The target is an MmcQ/YjbR family DNA-binding protein from a Chloroflexota bacterium.

Target sequence: MTDRSNGHGPSDLAAAVELAVAGLDDVERREAESAVEFARAGRVFAVVEGQSASYRLTPAVARAALGTPDTTPSQRGSDWVTFRPLTLDRFALDRAIAWLESAWRKAAT

Starting nanobody, numbered sequentially along the chain: QVQLQESGGGLVQPGGSLRLSCAASGSTISKYILGWYRQPPGKQREWVATINPDGLSIYADSVKGRFAISRDNAKNTVYLQMNDLKPEDTAVYYCNAYRLGERSWGQGTQVTVSS

All structures and outcomes here are computed predictions, and none has been tested by experiment.

The first variant carries I33W in the binder's CDR1, where Ile33 rests against target Leu19 and Ala20. The calculation strongly disfavors it, and no reliable binding mode emerges. The indole ring is probably too bulky for this aliphatic patch.

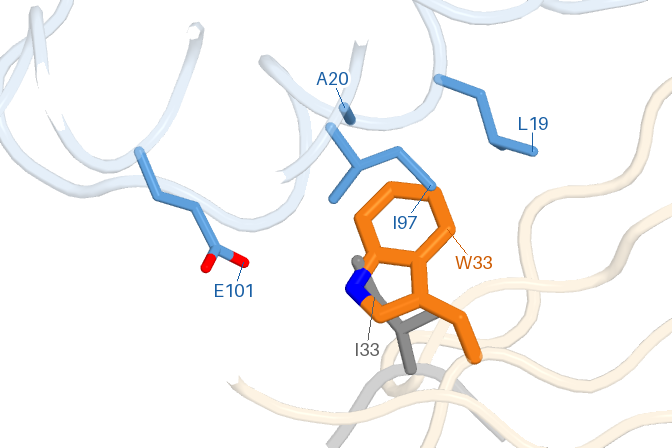
I33W near target Leu19, Ala20, Ile97 and Glu101, with the old side chain gray, the new one orange and target residues blue. In every panel, a dashed line is a polar contact in that particular model; a bond that most other predictions lack is treated as absent in the text.

In CDR2, I58V shortens a side chain lying against Ala15, Ala16 and Leu19 of a target helix. This is predicted to impair binding severely. The variant cannot be placed with confidence, suggesting that the fit depends on isoleucine's full shape.

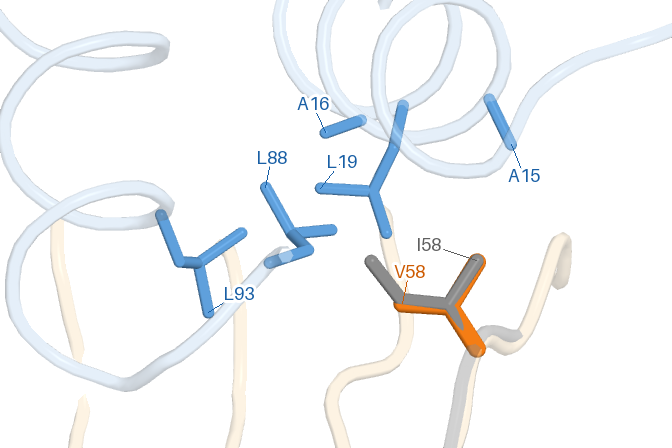
I58V overlaid on the baseline pose, with target Ala15, Ala16 and Leu19.

Binder Asn52, also in CDR2, hydrogen-bonds to the backbone of target Leu19 and contacts Leu19 and Ala22. With N52W, the nanobody is expected to be a much weaker binder. No dependable complex is found, plausibly because a large ring cannot reproduce the small amide's close backbone contact.

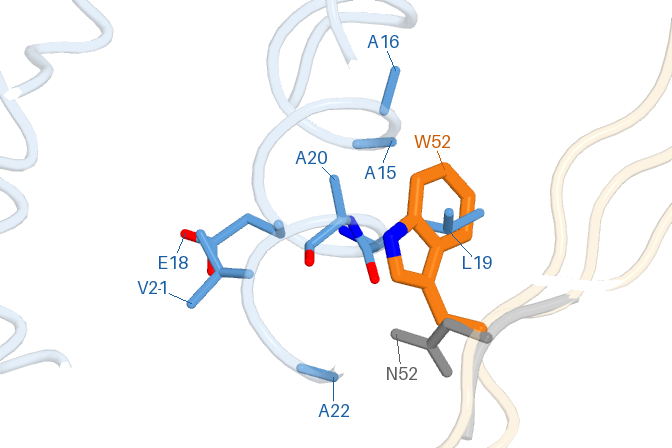
N52W superimposed on the baseline pose, near target Glu18, Leu19 and Ala22.

Y98D replaces a CDR3 tyrosine that leans on target Ile97 and hydrogen-bonds to Glu101. The variant is heavily disfavored by the calculation, and its placement is uncertain. Aspartate likely forfeits the ring's packing while bringing negative charge near the glutamate.

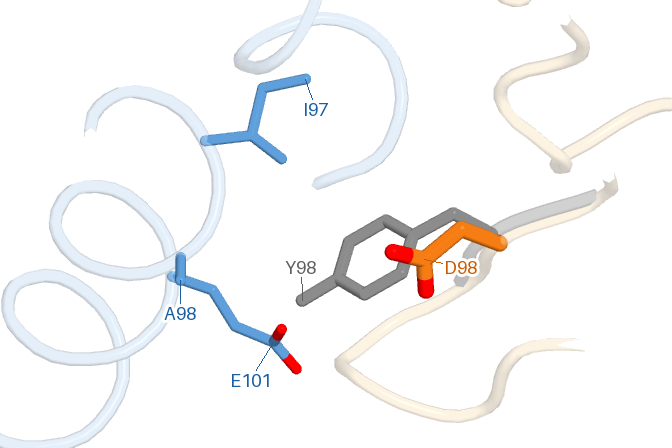
Y98D overlaid on the baseline pose, with target Ile97, Ala98 and Glu101.

R103Q neutralizes the CDR3 arginine that forms a salt bridge with target Asp94. A far weaker binder is expected, and no trustworthy arrangement appears. Glutamine can donate hydrogen bonds, but this site seems to need the positive charge.

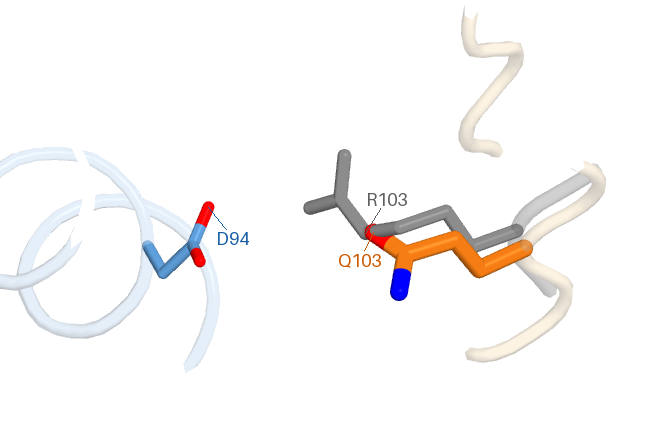
R103Q beside target Asp94.

L100I moves the branch point of a CDR3 side chain that contacts target Glu101. The mutation is predicted to impair binding greatly, leaving the complex ill-defined. Branching nearer the backbone may strain the loop, although the contacts do not establish this.

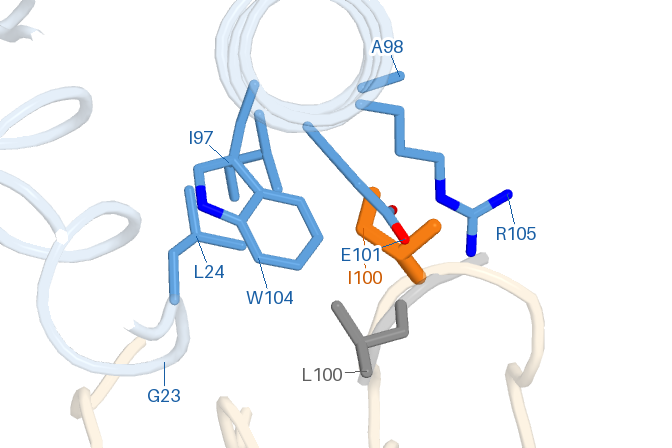
L100I superimposed on the baseline pose, near target Glu101, Trp104 and Arg105.

L56M alters a CDR2 residue resting on target Glu18 and Leu19. The calculation favors this variant, which becomes the baseline. Met56 keeps both contacts and adds target Ala15, probably because its longer, flexible chain follows the helix surface further.

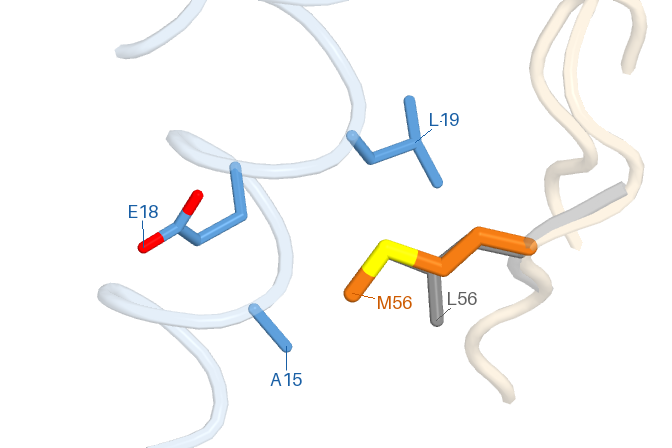
L56M with target Ala15, Glu18 and Leu19.

L100G removes the side chain of binder Leu100, which in this baseline only grazes target Leu24 and Glu101. The result is expected to be a weaker binder. The nanobody docks differently, with Gly100 brushing target Arg29, so leucine may help hold CDR3 in shape.

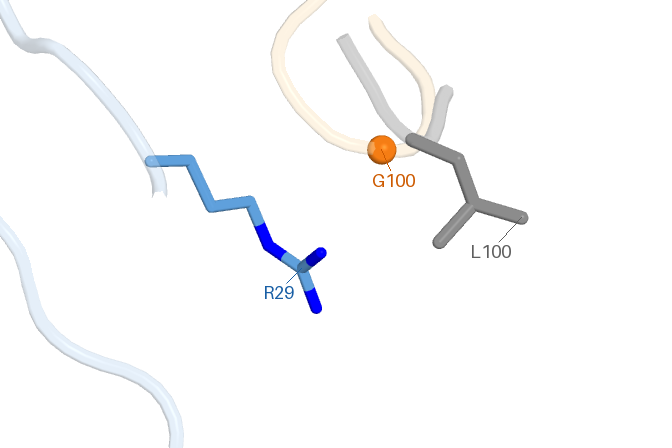
L100G near target Arg29, with the baseline binder overlaid on the variant's pose.

K31R changes a CDR1 lysine that has no consistent contact with the target. It is predicted to improve binding and joins L56M in the baseline. Arg31 forms a salt bridge with Asp25 in a target loop, likely helped by the reach and broad hydrogen-bonding surface of its guanidinium group.

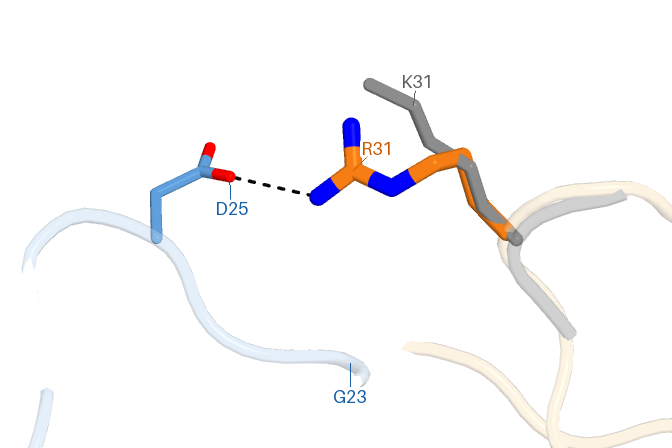
K31R with target Gly23 and Asp25.

R103W puts an aromatic ring in place of the binder arginine paired with target Asp94. The calculation disfavors it by a wide margin and settles on no credible complex. As with glutamine, the loss of the charge pair is the likely cause.

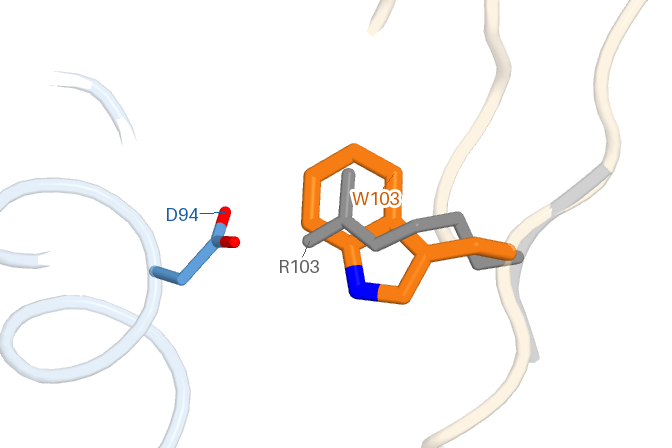
R103W overlaid on the baseline pose, beside target Asp94.

L100I is next applied to the baseline containing Arg31 and Met56, where binder Leu100 lies against target Glu101. A much weaker binder is expected. The docking is again unreliable, so those two mutations evidently do not make isoleucine acceptable here.

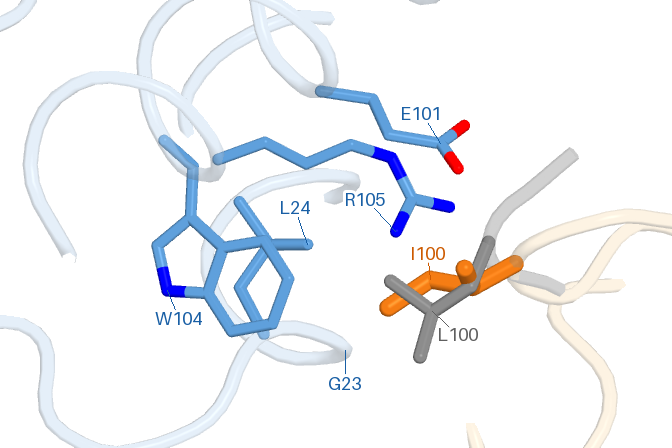
L100I near target Leu24, Glu101, Trp104 and Arg105.

S57A removes the hydroxyl from a CDR2 serine in marginal contact with target Leu19. Predicted binding is essentially unchanged, and the baseline keeps serine. Ala57 makes no persistent contact, consistent with a position that contributes little.

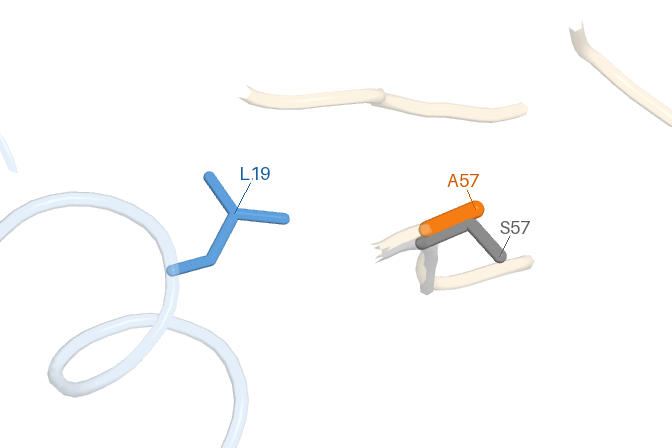
S57A beside target Leu19.

I33L swaps the CDR1 isoleucine on target Leu19 and Ala20 for its isomer. This variant is expected to be a stronger binder and becomes the baseline. Leu33 touches the same residues, so the contacts alone do not explain the gain. Its branching may fit the patch better without adding tryptophan's bulk.

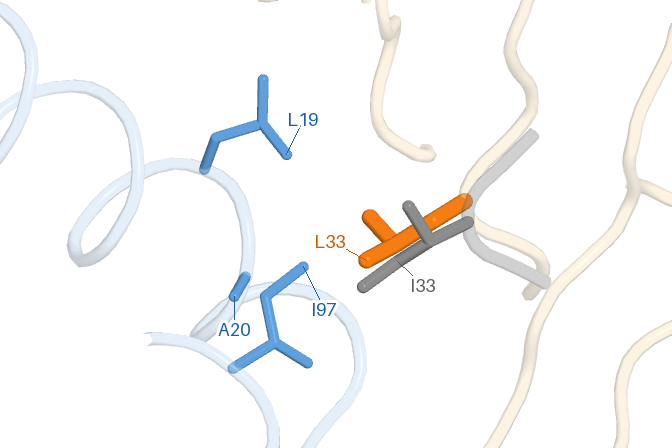
I33L with target Leu19, Ala20 and Ile97.

I58M gives the binder an unbranched chain where Ile58 meets target Ala15, Ala16 and Leu19. The change is predicted to impair binding sharply. Met58 keeps the alanines but trades Leu19 for Asp12. Elsewhere, binder Trp47 loses target Leu88, and binder Lys64 loses its salt bridge to Asp12. Binder Pro53 gains target Ala22, while binder Leu100 gains Trp104 and a backbone hydrogen bond to Arg105, but these apparently do not compensate. Together with valine, this suggests a site closely matched to isoleucine.

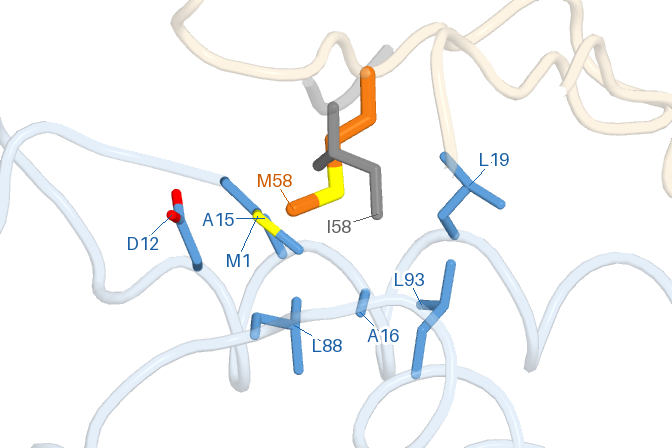
I58M with target Asp12, Ala15, Ala16, Leu19 and Leu88.

L100N introduces an amide where binder Leu100 now lightly touches target Gly23, Leu24, Glu101, Trp104 and Arg105. It is strongly disfavored by the calculation. Asn100 retains only a faint contact with Glu101. Binder Gly101 gains a backbone hydrogen bond to that glutamate, while binder Tyr98 stops packing against it. Since isoleucine and glycine also fare poorly, both leucine's shape and its nonpolar character probably matter.

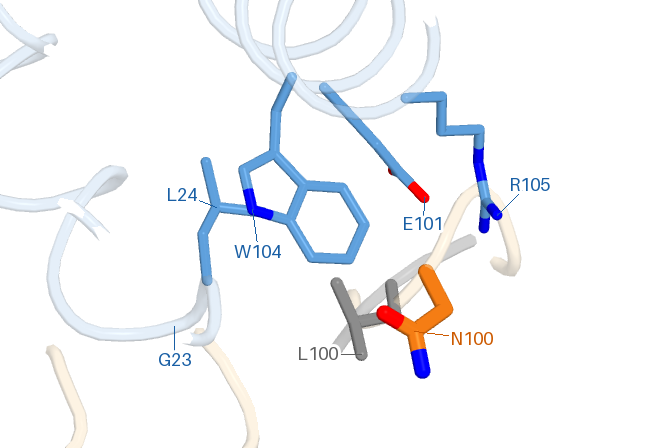
L100N among target Gly23, Leu24, Glu101, Trp104 and Arg105.

N52F places a phenyl ring at the binder asparagine that contacts target Ala22 and hydrogen-bonds to the Leu19 backbone. The calculation points to a far weaker binder, with no well-defined complex. Like tryptophan, phenylalanine presumably crowds the helix and sacrifices that bond.

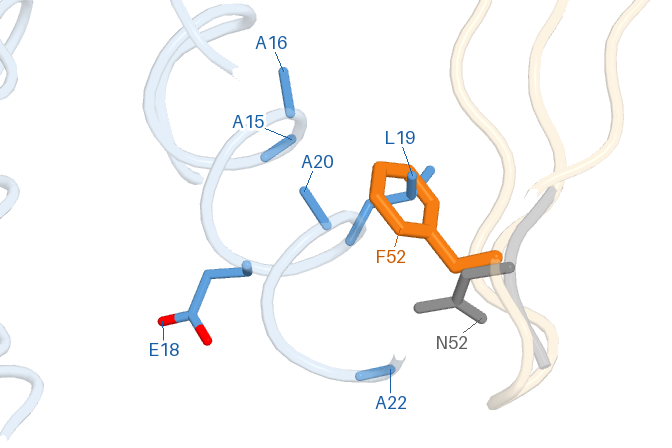
N52F superimposed on the baseline pose, near target Glu18, Leu19 and Ala22.

G101H adds a side chain to a CDR3 glycine that only skims target Glu101. The mutation is predicted to impair binding and is not kept. His101 nevertheless rests on Glu101, forms a backbone hydrogen bond with it and hydrogen-bonds to target Arg105. These contacts do not account for the outcome, though the loop may need glycine's flexibility.

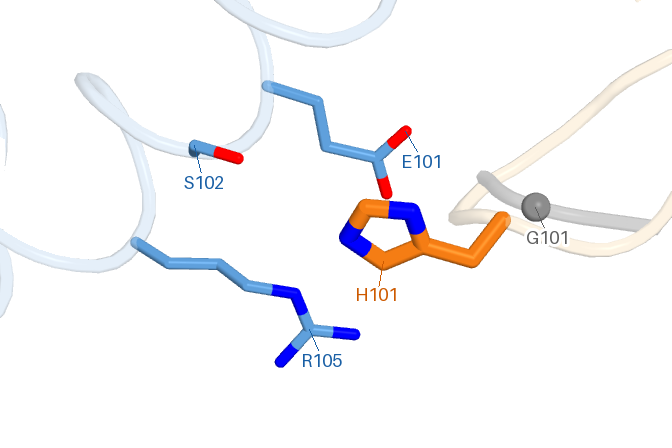
G101H with target Glu101, Ser102 and Arg105.

The best design overall combines K31R, I33L and L56M. It has a confidently modelled interface and is expected to be a much stronger binder than the starting nanobody.

Final sequence: QVQLQESGGGLVQPGGSLRLSCAASGSTISRYLLGWYRQPPGKQREWVATINPDGMSIYADSVKGRFAISRDNAKNTVYLQMNDLKPEDTAVYYCNAYRLGERSWGQGTQVTVSS

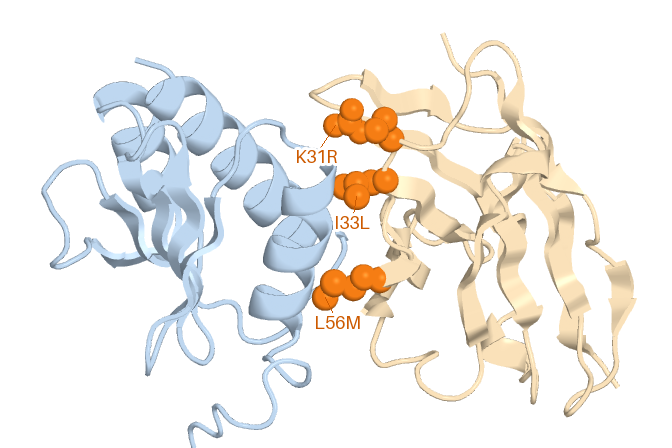
The final complex, with the target pale blue, the binder pale orange and the mutated side chains as orange spheres.

The predictions favor a binder that covers the target helix around Ala15, Ala16, Leu19 and Ala20 with well-fitted nonpolar side chains: leucine at binder position 33, methionine at 56 and isoleucine at 58. Position 52 is best served by a small amide that bonds to the Leu19 backbone, whereas position 57 tolerates serine or alanine. Acidic target residues call for complementary partners, with Arg31 facing Asp25, Arg103 facing Asp94, and Tyr98 hydrogen-bonding to Glu101 while covering Ile97. The framework also contributes in the model, although it was not varied: Trp47 lies on target Leu88, Arg90 and Leu93, Tyr37 and Arg45 contact Arg90, and Lys64 pairs with Asp12.

The calculations argue against large aromatic rings at binder positions 33 and 52, valine or methionine at 58, aspartate at 98 and loss of the charge at 103. They also favor retaining the binder's Leu100 and Gly101 despite their light contacts. For this target, predicted binding appears to depend more on precise shape and charge pairing than on simply adding contacts.